# Nanobody Recognition of an HxlR-Type Helix-Turn-Helix Protein

The target was a bacterial HTH hxlR-type domain-containing protein.

Target sequence: MTKEIDRNDRPCKDNCPCMDYCPLGSALRVVGGKWKIPILCALHQDGTTRYNELKRKISGITNTMLASSLKELEENGLIHREQYMEMPVRVEYTLTDICRDLMPILKQLADWGVQVHTSESPQAHTTE

Starting nanobody, numbered sequentially along the chain: EVQLVESGGGLVQAGGSLRLSCVASGIIDDMFLMAWYRQPPGNERDWVATIFDDETTYADSVKGRFTVSRDNAKNTLYLQMNSLEPEDTATYYCWDDDSEIWGQGTLVTVSS

Backbone model:
């Protein structure tokens, strides 16, 4: 048997809520919003990707939404931007190593999210 | 179909000014990553200036003399060229990253 409080305190040194800084809360803010996770998933799947290819891959995103999301991701160190001035000009994005470490964690969160979103029973009969 | 048409080229004396326009048709979203290039007679096409969102960058040879801007309501990219030098003589092209197309070009001739 385990204490209920102990099971839920992993992200903070001693206890949740953290008084000054919550690493879990900070991590969730870094990837929050409608567009950032789809962008990271596209870059994870396809590797280094041009700006115009990202725009085409993410349904419904406008230039303004894509540019602002990419800027925030870059400022938080999750993606790297390269601009090529040669012929023709292009801008490409790549995941950073820190972000590649994040992607398996996001996949686990996505698996949990499927259970919440689909209304399917989590206790569906499993195979032997 | 997306098309880019440059205009505004012509003959100008050294020290003069010109403004080039690049009108885009068939674009659905705002123009975002675009660039100006130029091809001097007998030479390769060279990069002149880029606009990416509101960020502008310029080749060293034109910095301080040329200004790129755009008007999304008119789907038009501009290149304001001041203090023109004979070395600026070239056919000027616009490039749109989203459609991956070039314009037809507009000739600028700067006489001494």
């Amino acid at each position: 048997m385990t204490k209920e409080i102990d099971r839920n305190d992993r992200p903070c040194k001693d206890n949740c809520p953290c008084m000054d800084y919550c690493p879990l809360g900070s991590a969730l803010r870094v990837v929050g919003g409608k567009w950032k996770i789809p962008i990271l998933c596209a870059l994870h799947q396809d590797g280094t990707t041009r700006y115009n290819e990202l725009k085409r891959k993410i349904s419904g995103i406008t230039n303004t939404m894509l540019a602002s999301s990419l800027k925030e991701l870059e400022e938080n160190g999750l993606i790297h931007r390269e601009q090529y001035m040669e012929m023709p000009v292009r801008v490409e994005y790549t995941l950073t190593d820190i972000c590649r470490d994040l992607m398996p964690i996001l996949k686990q969160l996505a698996d949990w999210g499927v259970q919440v979103h689909t209304s399917e029973s989590p206790q569906a009969h499993t195979t032997e | 179909e997306v098309q880019l048409v440059e205009s505004g080229g012509g003959l100008v004396q050294a020290g003069g000014s010109l403004r080039l326009s690049c009108v885009a048709s068939g674009i659905i979203d705002d123009m975002f990553l675009m660039a100006w290039y130029r091809q001097p007679p007998g030479n390769e096409r060279d990069w002149v200036a880029t606009i990416f969102d509101d960020e502008t960058t310029y080749a060293d040879s034109v910095k301080g003399r040329f200004t790129v801007s755009r008007d999304n309501a008119k789907n038009t990219l501009y290149l304001q060229m001041n203090s023109l030098e004979p070395e600026d003589t070239a056919t000027y092209y616009c490039w749109d990253d989203d459609s991956e197309i070039w314009g037809q070009g507009t000739l600028v001739t700067v006489s001494s």

Every structure and binding outcome described here came from computation, not from experiment.

## 1. Asp30 to Ile and Thr50 to Val

The first mutant changed nanobody Asp30 to Ile in CDR1 and Thr50 to Val in CDR2, and its predicted affinity was higher. Ile30 kept the backbone hydrogen bond to target Asn63 and added packing against it. Where Thr50 had only grazed the target, Val50 settled against its Met85 and Val89, nonpolar neighbours suited to a methyl group in place of a hydroxyl. Either substitution could have helped, and both entered the template, the best design so far.

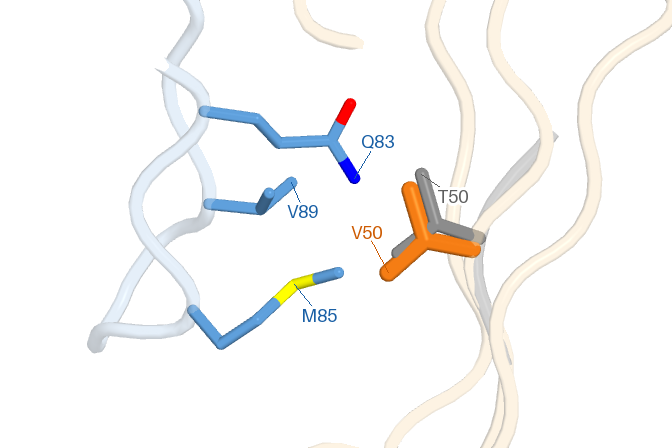
Thr50 to Val, with the old side chain gray, the new one orange and target Gln83, Met85 and Val89 blue. These views use one predicted model apiece and draw its polar contacts as dashes; a bond that most other predictions lack is treated as absent in the text.

## 2. Phe52 to His

Changing Phe52 to His in CDR2 was predicted to diminish binding. Both rings lay against target Arg81 and Val91, but histidine gave up target Tyr51 while forming a hydrogen bond to Gln83. That bond apparently did not repay the loss of nonpolar contact, and Phe52 stayed.

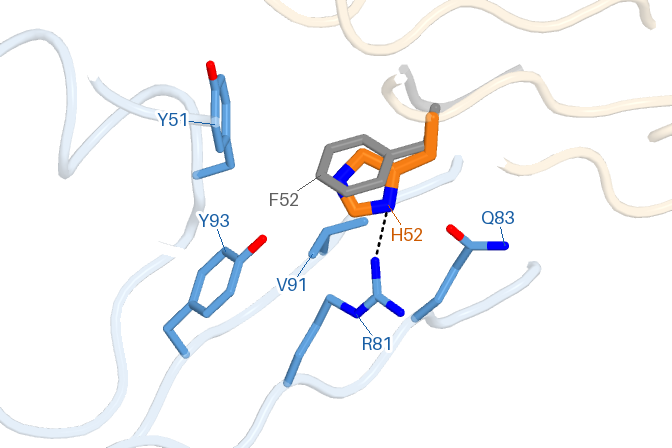
Phe52 to His near target Tyr51, Arg81, Gln83 and Val91.

## 3. Phe32 to Pro and Met34 to Ala

Two CDR1 substitutions, Phe32 to Pro and Met34 to Ala, gave a mutant expected to be a stronger binder. Pro32 retained contact with target Tyr51 and Asn63 but no longer reached Ala67, while residue 34 made no lasting contact in either form. These contacts did not explain the gain, which may have involved the shape of the loop. Both substitutions were carried forward.

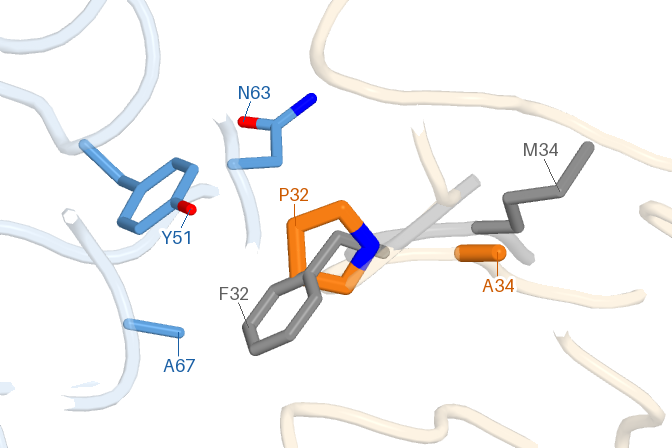
Phe32 to Pro and Met34 to Ala, shown with target Tyr51, Asn63 and Ala67.

## 4. Pro32 to Ile

With Pro32 changed to Ile, the mutant was superior by the score. Isoleucine recovered target Ala67 while holding Tyr51 and Asn63, and nanobody Asp98 traded a backbone hydrogen bond to target Arg56 for a salt bridge to Lys55. A branched aliphatic side chain probably fitted this helical surface more snugly than proline. Ile32 joined the template.

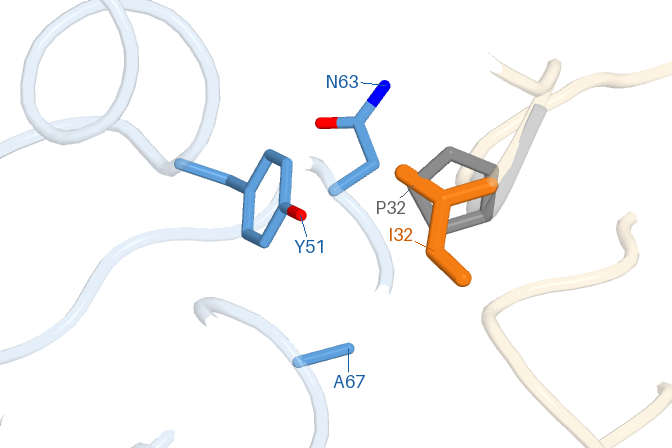
Pro32 to Ile beside target Tyr51, Asn63 and Ala67.

## 5. Asp29 to Leu and Asp53 to Tyr

Predicted affinity was lower after changing Asp29 to Leu in CDR1 and Asp53 to Tyr in CDR2. Asp29 had formed a salt bridge with target Lys55, packed against Thr62 and Asn63, and hydrogen-bonded to the Asn63 backbone. Leucine kept none of this, and neighbouring Ile30 also let go. Tyr53 extended its position's reach from target Ala67 to Ser68 and Lys71, but the CDR1 losses may have mattered more. Neither substitution was kept.

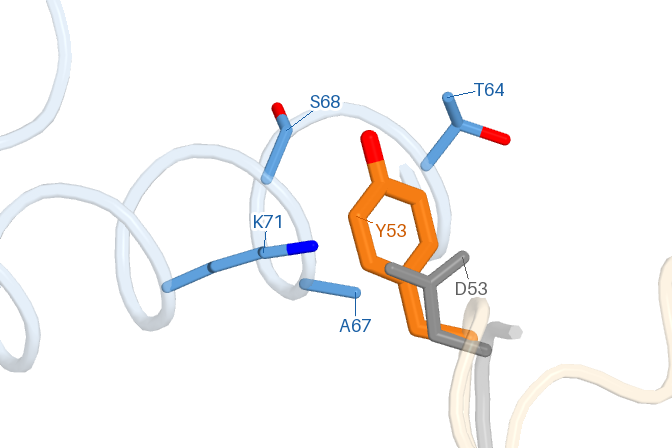
Asp53 to Tyr near target Ala67, Ser68 and Lys71.

## 6. Ile32 to Glu and Leu33 to Tyr

This mutant combined Ile32 to Glu with Leu33 to Tyr in CDR1 and was expected to be a weaker binder. Glu32 lost target Tyr51 and placed a charge where it found no salt bridge. Tyr33 kept leucine's contact with target Val91, added Val89 and Arg90, and hydrogen-bonded to Gln83 and the Arg90 backbone. Despite those additions, the template stood.

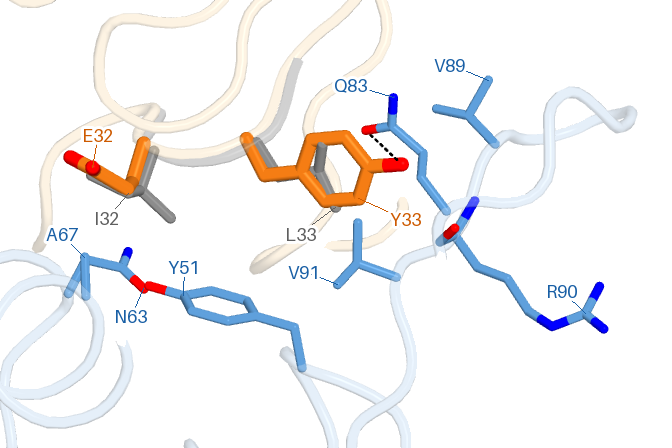
Ile32 to Glu and Leu33 to Tyr with target Tyr51, Asn63, Gln83, Arg90 and Val91.

## 7. Val50 to Ala and Asp98 to Gly

Shortening Val50 to Ala in CDR2 and Asp98 to Gly in CDR3 was predicted to diminish binding. Ala50 lost target Met85 and only brushed Val89. Glycine, lacking a side chain, forfeited the salt bridge to target Lys55 and the hydrogen bond to Asn63. Either loss could have caused the decline, and both substitutions were dropped.

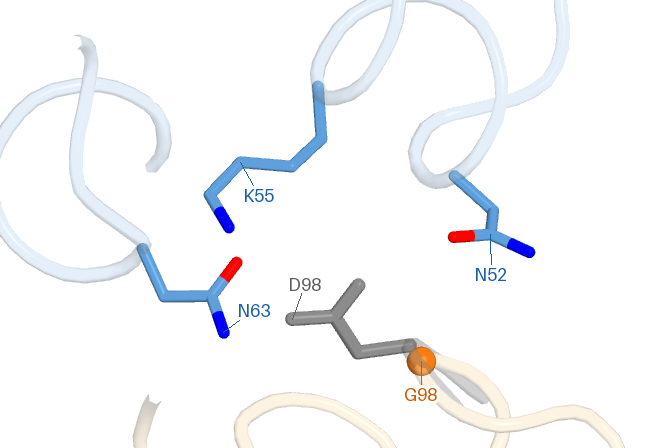
Asp98 to Gly near target Asn52, Lys55 and Asn63.

## 8. Ala35 to Pro

The Ala35 to Pro mutant, altered at the end of CDR1, was inferior by the score. Proline packed against target Val89, which alanine had scarcely reached, so the contacts offered no explanation. Proline restricts the backbone and lacks an amide hydrogen, which may have disturbed the nanobody's own structure. Ala35 remained.

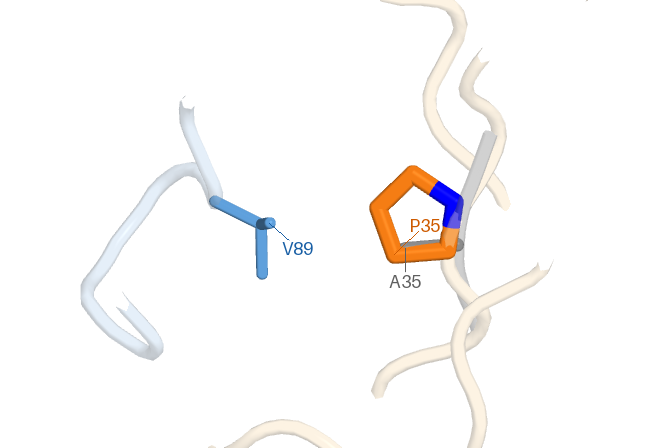
Ala35 to Pro beside target Val89.

## 9. Leu33 to Val and Phe52 to Tyr

Substituting Leu33 to Val together with Phe52 to Tyr lowered the predicted affinity. The shorter Val33 touched target Tyr51 instead of Val91. Phe52 had covered target Tyr51, Arg81, Val91 and Tyr93; tyrosine held the first two and hydrogen-bonded to Tyr93, but also left Val91. Losing that nonpolar contact from both positions was a plausible cost, and the template was retained.

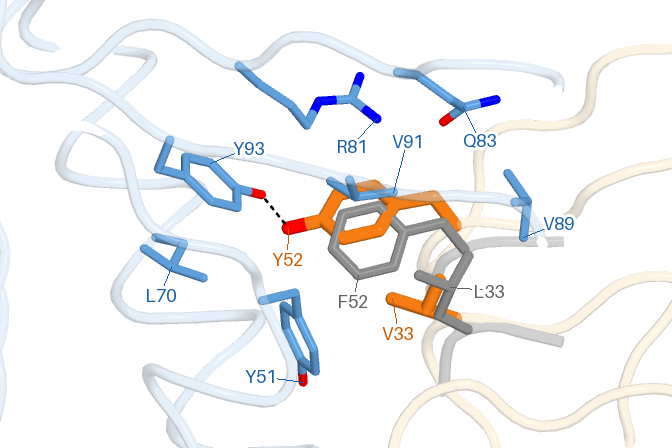
Leu33 to Val and Phe52 to Tyr among target Tyr51, Arg81, Val91 and Tyr93.

## 10. Phe52 to Asn and Trp95 to Phe

A mutant bearing Phe52 to Asn and, in CDR3, Trp95 to Phe was expected to be a weaker binder. Asn52 exchanged all of the ring's packing for a hydrogen bond to target Gln83, whereas Phe95 preserved contact with target Pro88 and added Val89. The histidine result suggested that position 52 was at least partly responsible. Neither change was adopted.

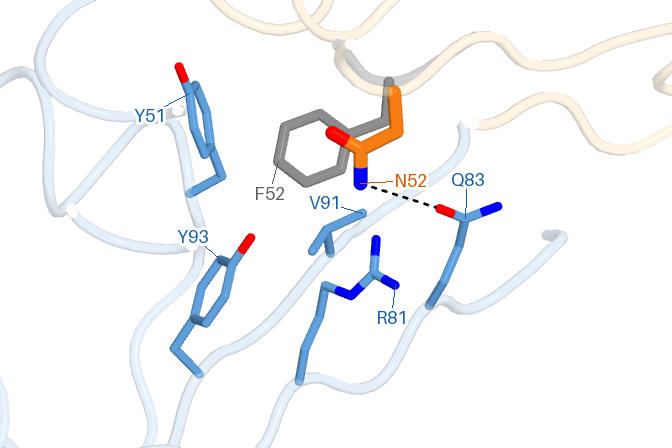
Phe52 to Asn near target Tyr51, Arg81, Gln83, Val91 and Tyr93.

## 11. Glu55 to Asp and Trp95 to Ser

Predicted affinity was far lower with Glu55 to Asp in CDR2 and Trp95 to Ser in CDR3. Aspartate kept the charge but, being one methylene shorter, lost the salt bridge to target Arg81. Ser95 no longer touched target Pro88, and framework Tyr37 lost its hydrogen bond to the backbone of target Glu86. The damage could not be assigned to one substitution, and both were discarded.

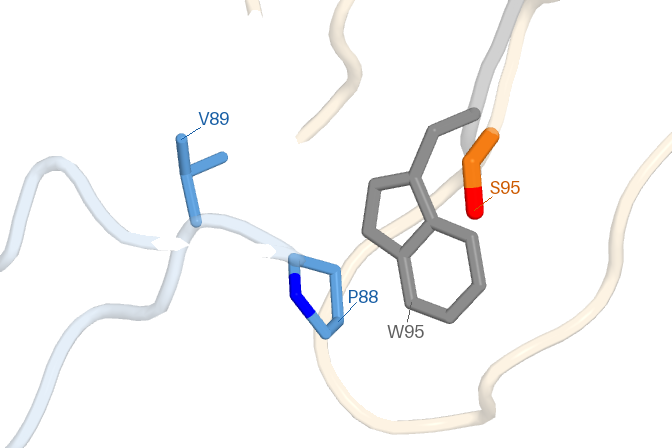
Trp95 to Ser beside target Pro88 and Val89.

## 12. Asp29 to Tyr and Asp53 to Lys

Changing Asp29 to Tyr and Asp53 to Lys produced a mutant that was inferior by the score. Tyr29 merely skimmed target Lys55 and Asn63, without the aspartate's salt bridge or hydrogen bond. Lys53 swapped packing on target Ala67 for a hydrogen bond to Ser68. Removing two acids and adding a base may also have suited this lysine- and arginine-rich face poorly. The template kept both aspartates.

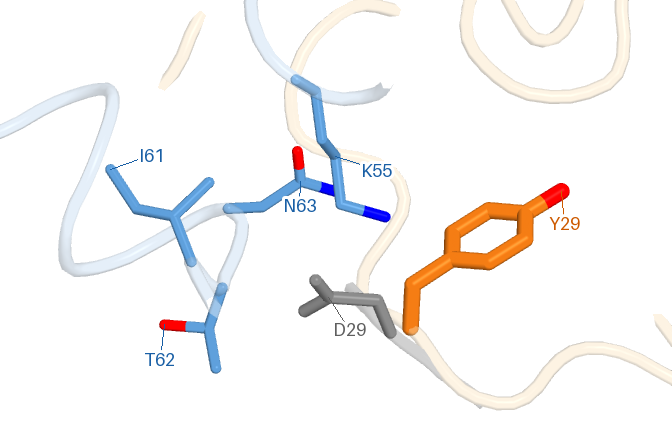
Asp29 to Tyr near target Lys55, Thr62 and Asn63.

## 13. Phe52 to Tyr

On its own, Phe52 to Tyr left the predicted affinity about the same. Tyrosine preserved packing on target Tyr51, Arg81, Val91 and Tyr93 and added a hydrogen bond to Tyr93, although nanobody Asp53 slipped from target Ala67. The six-membered ring thus seemed to matter more than the hydroxyl. Phe52 stayed, and the decline in mutant 9 now pointed to Val33, alone or in combination with Tyr52.

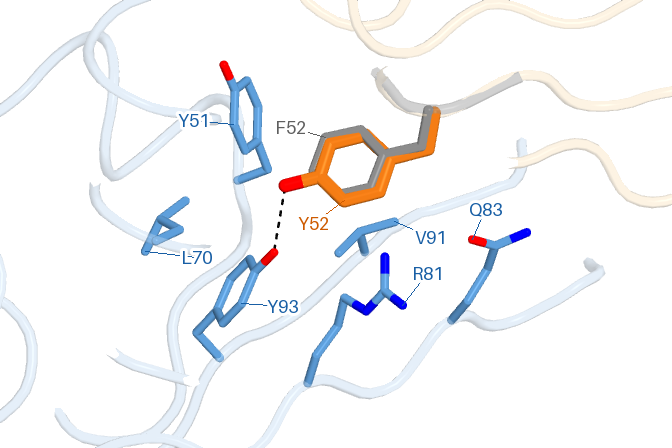
Phe52 to Tyr among target Tyr51, Arg81, Val91 and Tyr93.

## 14. Leu33 to Pro and Val50 to Ala

Pairing Leu33 to Pro with Val50 to Ala was predicted to diminish binding severely. In the template, Leu33 rested on target Val91 and Val50 on Met85 and Val89, but the mutant could not be placed reliably on the target, leaving its contacts unknown. Thinner nonpolar packing or a distorted CDR1 might have been responsible. The template was unchanged.

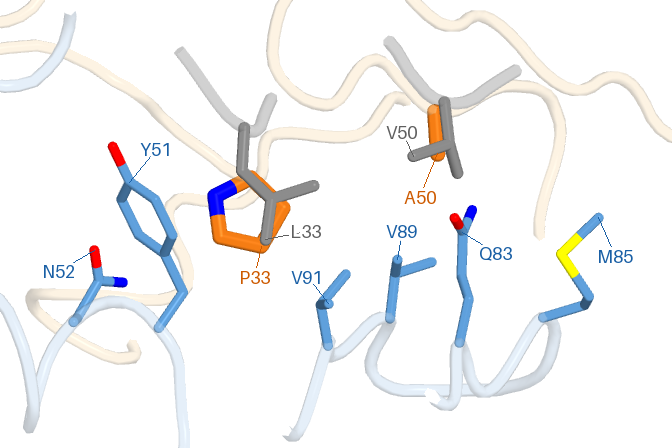
Leu33 to Pro and Val50 to Ala, shown with target Met85, Val89 and Val91.

## 15. Asp97 to Ile

The CDR3 substitution Asp97 to Ile gave an expected weaker binder. Aspartate had formed a salt bridge to target Arg50 and hydrogen bonds to Asn52 through both side chain and backbone. Isoleucine kept only the packing against Asn52. This polar site appeared to call for a carboxylate, so Asp97 was retained.

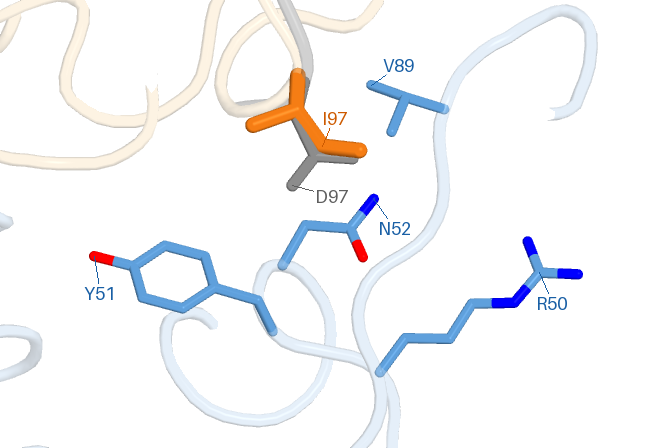
Asp97 to Ile beside target Arg50 and Asn52.

## 16. Asp29 to Tyr and Leu33 to Val

The mutant combining Asp29 to Tyr and Leu33 to Val was far inferior by the score. Tyr29 lost the aspartate's links to target Lys55 and Thr62 and hardly met Asn63. Val33 touched both target Tyr51 and Val91 this time, so lost Val91 contact could not be a general explanation for mutants carrying it. Both substitutions had appeared in earlier mutants predicted to be weaker, and their costs may have accumulated. Neither was kept.

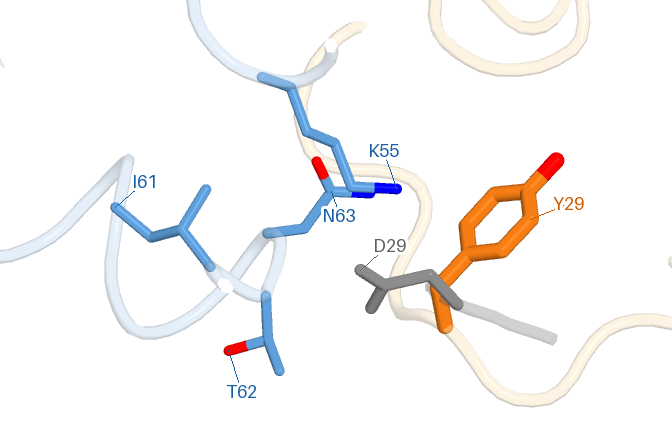
Asp29 to Tyr with target Lys55, Thr62 and Asn63.

## 17. Asp29 to Ile

Asp29 to Ile, made alone, lowered the predicted affinity. Like leucine before it, isoleucine had no stable hold on the target, and Ile30 lost its packing on target Asn63. This mutant isolated position 29 and supported the inference that its carboxylate anchored CDR1 to target Lys55 and the Asn63 backbone. Asp29 stayed.

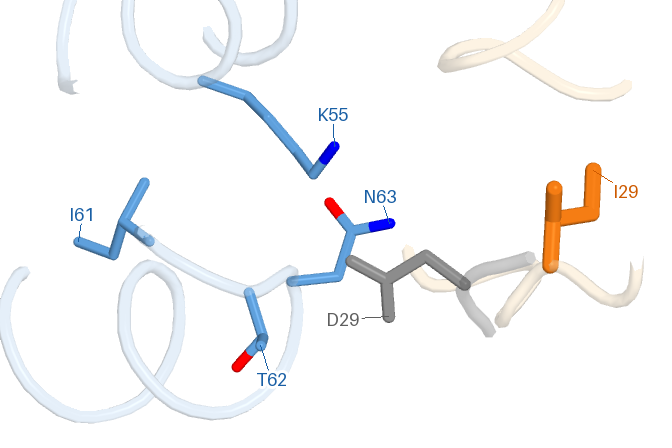
Asp29 to Ile near target Lys55, Thr62 and Asn63.

## 18. Ile32 to Phe

Returning Ile32 to Phe, the starting residue, was predicted to diminish binding. The ring touched the same target residues, Tyr51, Asn63 and Ala67, but the surrounding loop adjusted. Nanobody Ile30 lost both of its interactions with target Asn63, while Asp29 left target Thr62 and gained hydrogen bonds to Asn63. The bulkier side chain may have crowded its neighbours, and Ile32 remained.

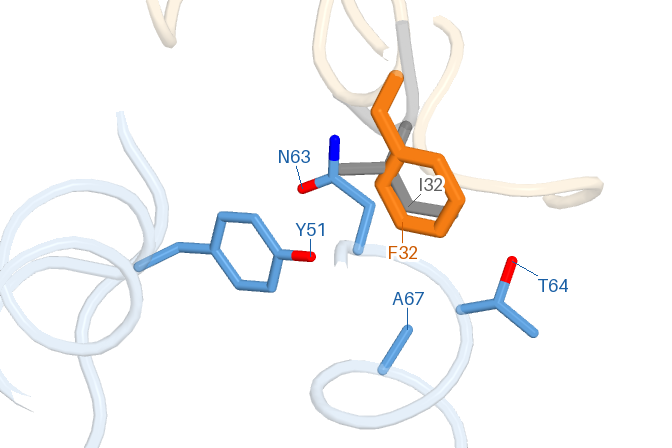
Ile32 to Phe beside target Tyr51, Asn63 and Ala67.

## What the predictions favored

The best design was mutant 4, which carried Asp30 to Ile, Phe32 to Ile, Met34 to Ala and Thr50 to Val. Its predicted affinity was far higher than that of the starting nanobody, and its interface was modelled with confidence.

Final sequence: EVQLVESGGGLVQAGGSLRLSCVASGIIDIMILAAWYRQPPGNERDWVAVIFDDETTYADSVKGRFTVSRDNAKNTLYLQMNSLEPEDTATYYCWDDDSEIWGQGTLVTVSS

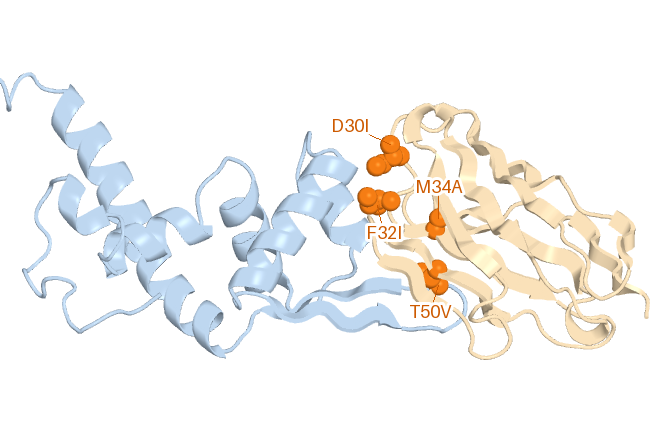
The final complex, with the target pale blue, the nanobody pale orange and side chains differing from the start as orange spheres.

The predictions favored acidic side chains opposite the target's basic residues. Nanobody Asp29, facing Lys55, and Asp97, facing Arg50, each had support from a single substitution. Glu55 opposite Arg81 and Asp98 opposite Lys55 were tested only in pairs, and Glu100 opposite Arg56 was never varied.

Elsewhere they favored nonpolar side chains of fitting size: Ile32 against target Tyr51, Asn63 and Ala67, and Phe or Tyr at 52 over target Tyr51, Arg81, Val91 and Tyr93. Paired substitutions were consistent with keeping Ile30 on target Asn63, Leu33 on Val91, Val50 on Met85 and Val89, and Trp95 on Pro88. Framework Tyr37, Arg45, Trp47 and Trp102, all untested, held the target loop from Met85 to Val89.

The changes to avoid, by these predictions, were nonpolar replacements for Asp29 or Asp97, smaller polar residues at 52, a bulky ring at 32, proline at 35 and probably shorter side chains at 33. Extra contacts did not reliably raise predicted affinity, especially when gained at the expense of an existing salt bridge or nonpolar fit.